# Nanobody swaps against ribonuclease VapC

The target was ribonuclease VapC from Mycobacteriaceae.

Target sequence: MIYMDTSALVKLIVQEPESAALQRWLADIEDRDHVTSAVGRVELMRTALRGGDTEIVDNAQRILDEDLDIIAVTDDVITKAEAIGPTSLRSLDAIHLASAAQLGDGLTAVVAYDHRLIAGCRNLGYRIESPGVVAP

Starting nanobody, numbered sequentially along the chain: QVQLVESGGGLVRPGGSLRLSCAASGSISRVSENGWYRQAPGKQRELVARILTFGITDYADSVKGRFTISRDNAKNAVYLQMNSLKPEDTAVYYCNALTTRGGIQDYWGQGTQVTVSS

The predicted pose of the binder on its target:
Amino acid sequence: MIYMDTSALVKLIVQEPESAALQRWLADIEDRDHVTSAVGRVELMRTALRGGDTEIVDNAQRILDEDLDIIAVTDDVITKAEAIGPTSLRSLDAIHLASAAQLGDGLTAVVAYDHRLIAGCRNLGYRIESPGVVAP
Amino acid sequence: QVQLVESGGGLVRPGGSLRLSCAASGSISRVSENGWYRQAPGKQRELVARILTFGITDYADSVKGRFTISRDNAKNAVYLQMNSLKPEDTAVYYCNALTTRGGIQDYWGQGTQVTVSS
């Protein structure tokens, strides 16, 4: 399963410099199962609504309903998020990372563009992908 | 046992258009990819177009700009709009569905003939 952070999901509903590379990467990888957190659902919809474009909001709702499995923020996720990764993780990033951890050996990769979440993934030894980012 | 059923094939003159449809004979849980493939006489089956999660599309170079794949999830239907048809597009066209829930499952239609001729 591919864990999609909100920073990646936004690039699928709004054209950004990384969007084409992200779409290519998603097309080339064999794993076709995409997941995010209930927090990611909230973040994506609020971002779409702030943009004020009805078509973007409809696209966000469509991918949340049809293209993603949503991991609930259960007591187990909350407990894991309290201590997961470096202490510099913000609470929402910690919930994303803890939600990805629920997939266990089923986690193929995390797709994210937020530097704190990327660092948290590296700290845990997760495969982290940011298609279209040019290395320094 | 689920079967995919293609329709909309036929005979058309060069420069014409056809719309292929693909419907499932039963319920397919969670389709992650749909595709259209074609096989001309004496050739191997080749990918024409596919539509993935998030509405991502991919086309063979030979059809890009002329063919459009679309999916209607409410109807469990997949379409291939074929414009500016050429004799080289003559083939049997197959629809495909890939699911990943509970393991990888690949579903194929029986094909529909498209003939582009004067």

All structures and outcomes described here were predicted by computation, and none was measured.

## Arg50Thr

Binder Arg50, in CDR2, hydrogen-bonded to the backbone of target Ala27 and lay near the like charge of target Arg32. In the prediction, Arg50Thr appeared to impair binding severely, so the starting design remained the reference, meaning the best design so far.

The variant could not be placed reliably on the target. Threonine may have been too short to replace arginine, whatever it saved in charge repulsion.

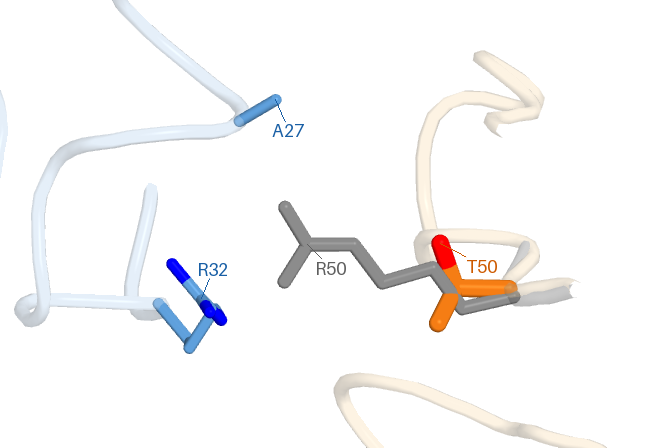
Arg50Thr overlaid on the reference pose, with the old side chain gray, the new one orange, and target Ala27 and Arg32 blue. These views use one predicted model apiece and draw its polar contacts as dashes; only those that persist from model to model count as bonds in the text.

## Arg30Phe

Binder Arg30, in CDR1, formed a salt bridge with target Asp69. Predicted binding under Arg30Phe was greatly impaired, and the swap was dropped.

No dependable binding arrangement emerged. A large hydrophobic ring probably suited this acidic patch poorly.

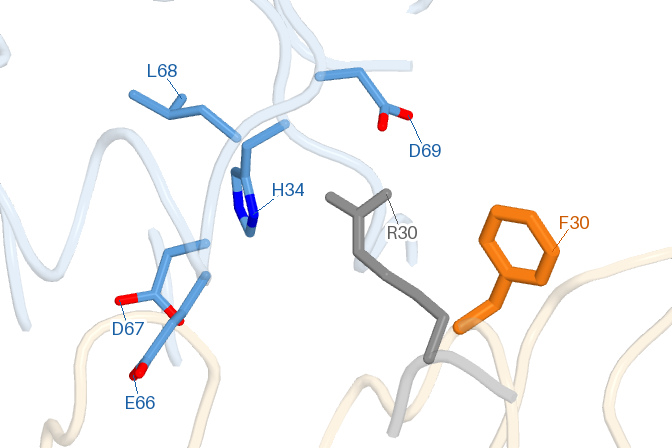
Arg30Phe overlaid on the reference pose, beside target His34 and Glu66 through Asp69.

## Thr53Pro

Binder Thr53, in CDR2, hydrogen-bonded to target His34 and rested against both it and Asp67. Thr53Pro seemed to enhance predicted affinity, and this variant became the reference.

Proline kept the packing against both residues without the hydrogen bond. Its ring restricts the backbone, which may have held the loop in a shape that fitted the target.

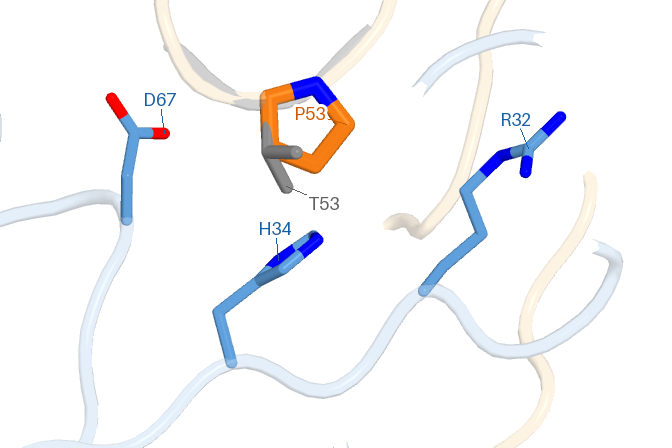
Thr53Pro with target Arg32, His34 and Asp67.

## Glu33Val

Binder Glu33, in CDR1, made a salt bridge with target Arg32. Compared with the reference, Glu33Val was predicted to reduce affinity sharply and was not kept.

Valine found no lasting contact with the target. The likely cost was leaving the target's arginine without its acidic partner.

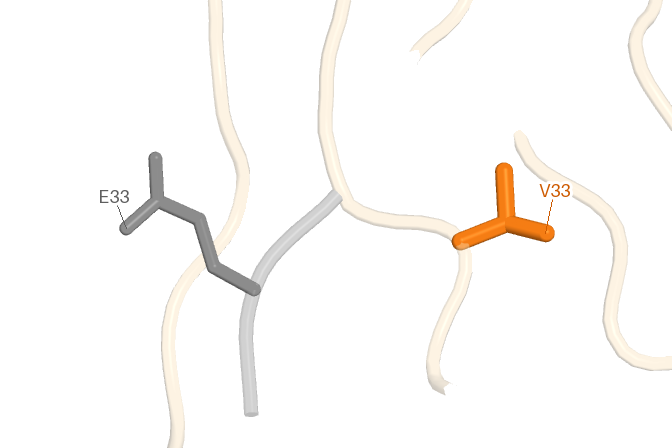
Glu33Val with the earlier binder overlaid on the new pose and no target residue near enough to draw.

## Glu33Asp

This swap shortened the binder's acidic partner for target Arg32 by one carbon. Modelling Glu33Asp suggested better binding, and the variant became the reference, carrying Pro53 with it.

Aspartate kept the salt bridge and also packed against target Arg32. Binder Pro53 and Thr100 gained contact with that arginine, while binder Leu52 lost it. The shorter acid may have drawn the arginine into a snugger position among the loops.

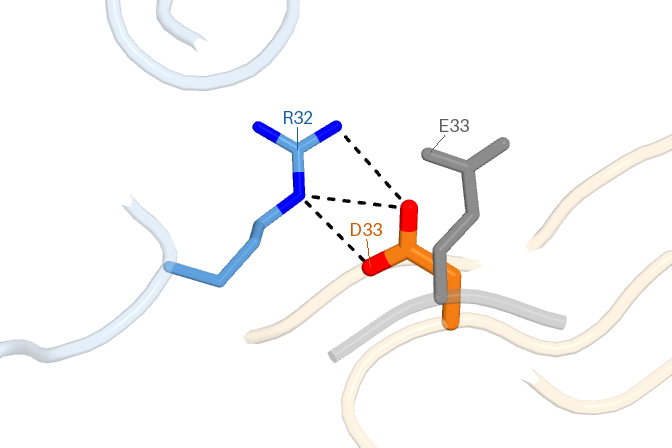
Glu33Asp with target Arg32.

## Phe54Trp

Binder Phe54, in CDR2, nestled among target Leu12, Leu26, His34, Ile63, Asp67 and Leu68, with a backbone hydrogen bond to Asp67. Phe54Trp appeared to impair modelled binding greatly, so phenylalanine stayed.

Tryptophan reached target Leu9 and hydrogen-bonded to His34, but lost Leu26. Binder Ile56 also came away from target Leu26, binder Pro53 from target Asp67, and binder Arg30 from the backbone of target Glu66. The larger ring probably fitted only by displacing its neighbours.

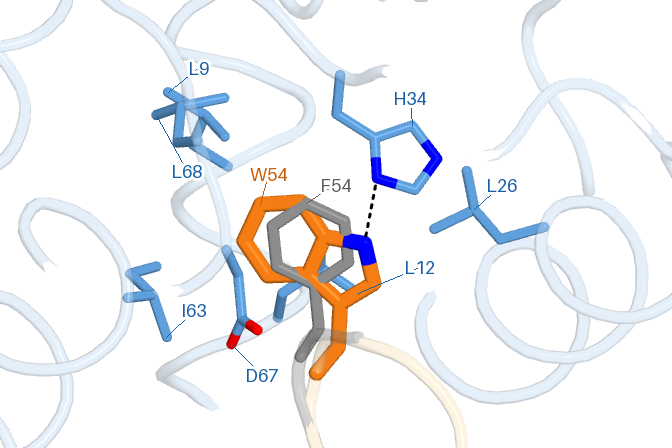
Phe54Trp among target Leu9, Leu12, Leu26, His34, Ile63, Asp67 and Leu68.

## Arg30Lys

In the reference, binder Arg30 hydrogen-bonded to the backbone of target Glu66 as well as pairing with Asp69. Computed binding under Arg30Lys was roughly preserved, and the reference was unchanged.

Lysine kept the hydrogen bond but not the salt bridge, suggesting that this charge pair contributed little.

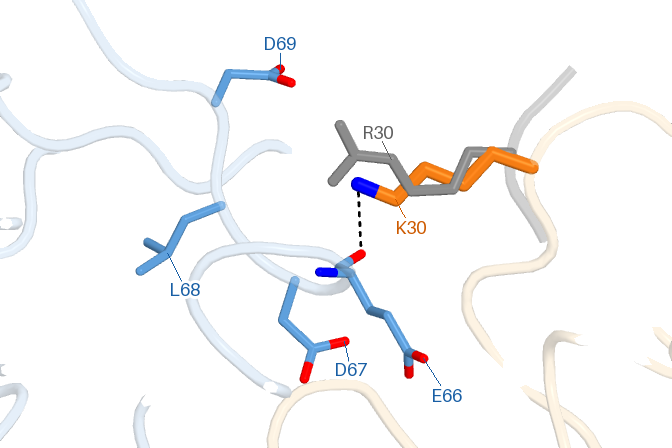
Arg30Lys with target Glu66, Asp67, Leu68 and Asp69.

## Phe54Asn

This swap put a small amide where binder Phe54 had met the target's leucines and Ile63. Phe54Asn seemed to diminish predicted affinity drastically and was discarded.

The model gave no trustworthy placement for the variant. Asparagine presumably lacked the size and nonpolar surface to fill this largely hydrophobic pocket.

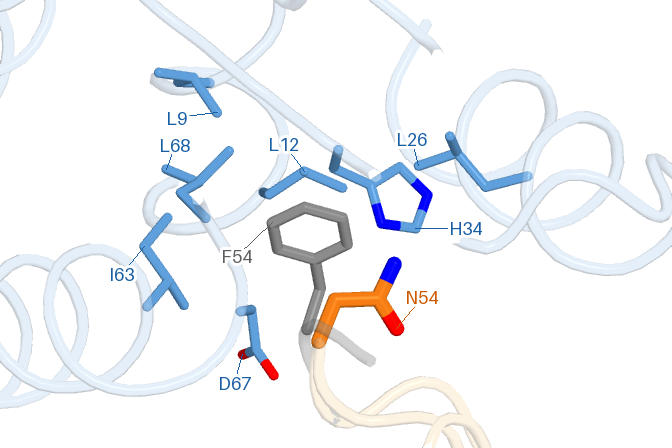
Phe54Asn overlaid on the reference pose, among target residues including Leu12, Leu26, Ile63 and Leu68.

## Pro53Thr

Binder Pro53 lay against target Arg32, His34 and Asp67, and this swap restored the original threonine. Compared with the reference, Pro53Thr was predicted to reduce affinity, so proline was retained.

Threonine touched only target His34 and did not recover its earlier hydrogen bond. Proline was thus favored with either acid at binder position 33, perhaps because a stiffer loop packed more consistently.

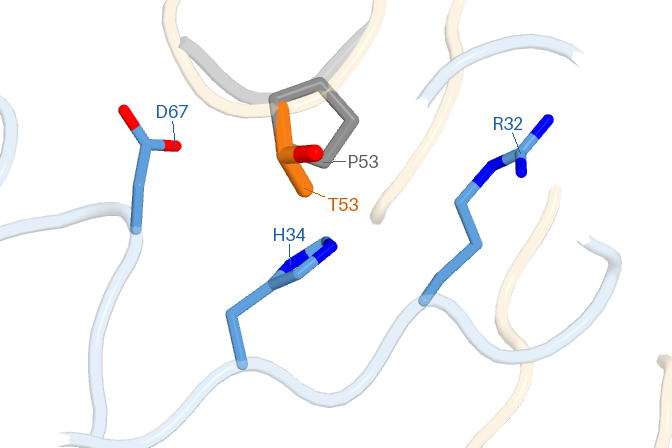
Pro53Thr with target Arg32, His34 and Asp67.

## Asp58Gly

Binder Asp58, in CDR2, only grazed target Arg24 and Ala27. Modelling Asp58Gly suggested essentially unchanged binding, and the swap was not carried forward.

Glycine made no persistent contact, and binder Arg30 lost its hydrogen bond to the backbone of target Glu66. Neither that bond nor the aspartate seemed to matter much.

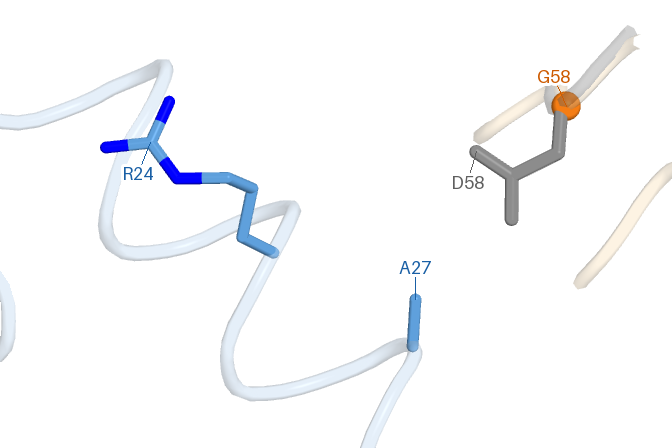
Asp58Gly with target Arg24 and Ala27.

## Leu52Phe

Binder Leu52, in CDR2, sat against target Ala27. Leu52Phe appeared to impair predicted binding severely, and leucine stayed.

The variant's position on the target was uncertain. A rigid aromatic ring may have been too bulky for the space beside the target helix.

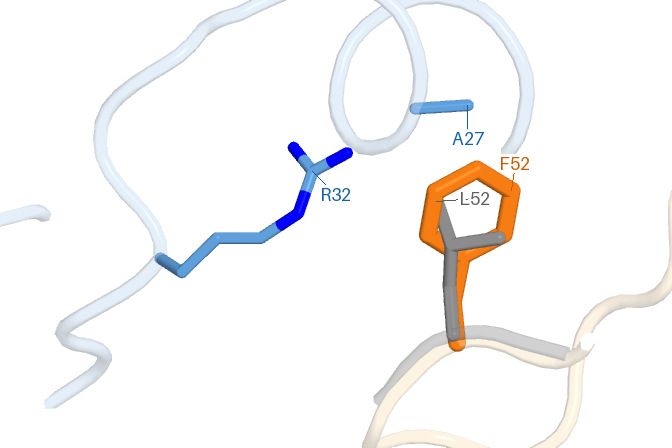
Leu52Phe overlaid on the reference pose, with target Ala27 and Arg32.

## Asp33Trp

Binder Asp33 packed against target Arg32 and formed a salt bridge with it. Modelled binding under Asp33Trp was heavily impaired, leaving the reference in place.

Tryptophan did not settle against the target, and binder Pro53 and Thr100 both lost contact with target Arg32. As with valine, a hydrophobic side chain seemed unable to hold the arginine.

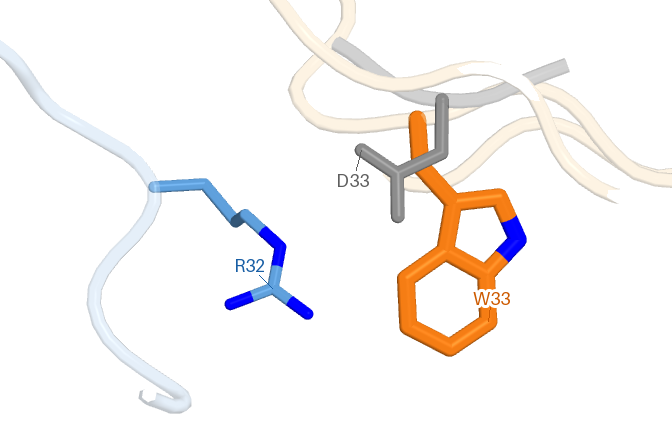
Asp33Trp with target Arg32.

## Arg30His

This swap replaced the binder arginine that reached target Asp69 and the backbone of Glu66. Arg30His seemed to leave predicted affinity about intact, and the reference kept arginine.

Histidine had no stable target contact, so arginine's interactions looked dispensable here. Their loss alone therefore did not readily explain Arg30Phe, which may have suffered from its hydrophobic ring or from being made in the starting design.

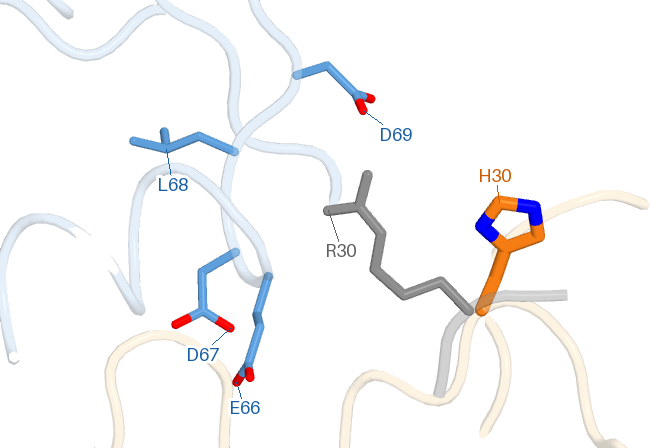
Arg30His with target Glu66, Asp67, Leu68 and Asp69.

## Asp33Ser

Here a small, neutral, polar residue replaced the binder aspartate paired with target Arg32. Relative to the reference, Asp33Ser was predicted to reduce affinity and was set aside.

Serine made no sustained contact. Binder Pro53 and Thr100 lost target Arg32, while binder Leu52 regained it and binder Arg30 picked up target Leu68. Those gains, or serine's polarity, may explain why the penalty was milder than with valine or tryptophan.

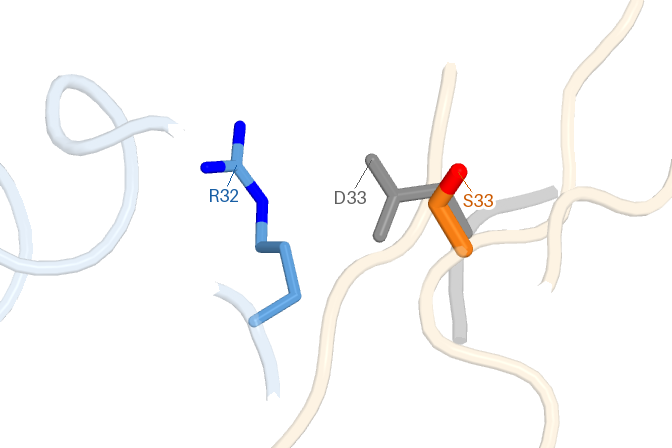
Asp33Ser with target Arg32.

## Leu52Gln

This swap put a flexible polar side chain where binder Leu52 touched target Ala27. Modelling Leu52Gln suggested poorer binding, and the reference stood.

Glutamine still packed against target Ala27 and added a hydrogen bond to its backbone, while binder Arg50 no longer lay close to target Arg32. These apparently helpful changes did not explain the result. One possibility was the cost of stripping water from the amide.

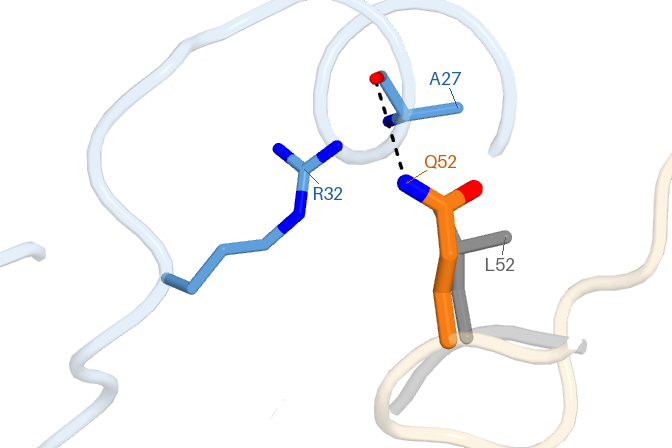
Leu52Gln with target Ala27 and Arg32.

## Phe54Ser

This swap removed the binder ring that occupied the pocket around target Leu12, Leu26, Ile63 and Leu68. Phe54Ser seemed to diminish computed affinity greatly and was not adopted.

As with asparagine, no reliable complex emerged. Serine probably left the hydrophobic pocket unfilled.

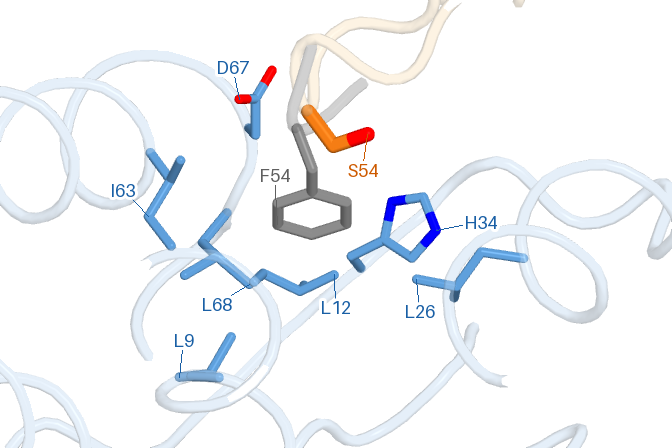
Phe54Ser overlaid on the reference pose, among target residues including Leu12, Leu26, Ile63 and Leu68.

## Glu33Asp with Thr53Pro

The best design overall carried Glu33Asp and Thr53Pro. It was predicted to bind far better than the starting nanobody, although confidence in its modelled interface was only moderate.

Final sequence: QVQLVESGGGLVRPGGSLRLSCAASGSISRVSDNGWYRQAPGKQRELVARILPFGITDYADSVKGRFTISRDNAKNAVYLQMNSLKPEDTAVYYCNALTTRGGIQDYWGQGTQVTVSS

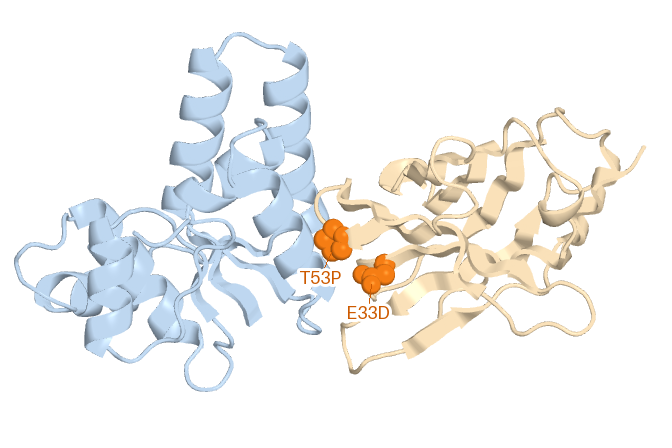
The final complex, with the target pale blue, the binder pale orange, and binder Asp33 and Pro53 as orange spheres.

The predictions favored an interface built on binder positions 33 and 54. Position 54 needed phenylalanine for the target's hydrophobic pocket, and position 33 needed an acid, preferably aspartate, for target Arg32. Around these, the models preferred proline at binder position 53, leucine at 52 and arginine at 50, though the last was compared only with threonine. Binder position 30 tolerated lysine or histidine, and 58 tolerated glycine.

The predictions argued against neutral residues at 33, tryptophan or small polar residues at 54, phenylalanine at 30 or 52, and glutamine at 52. At positions 52, 53 and 54 alike, they favored a well-fitting nonpolar side chain over one that offered an extra hydrogen bond.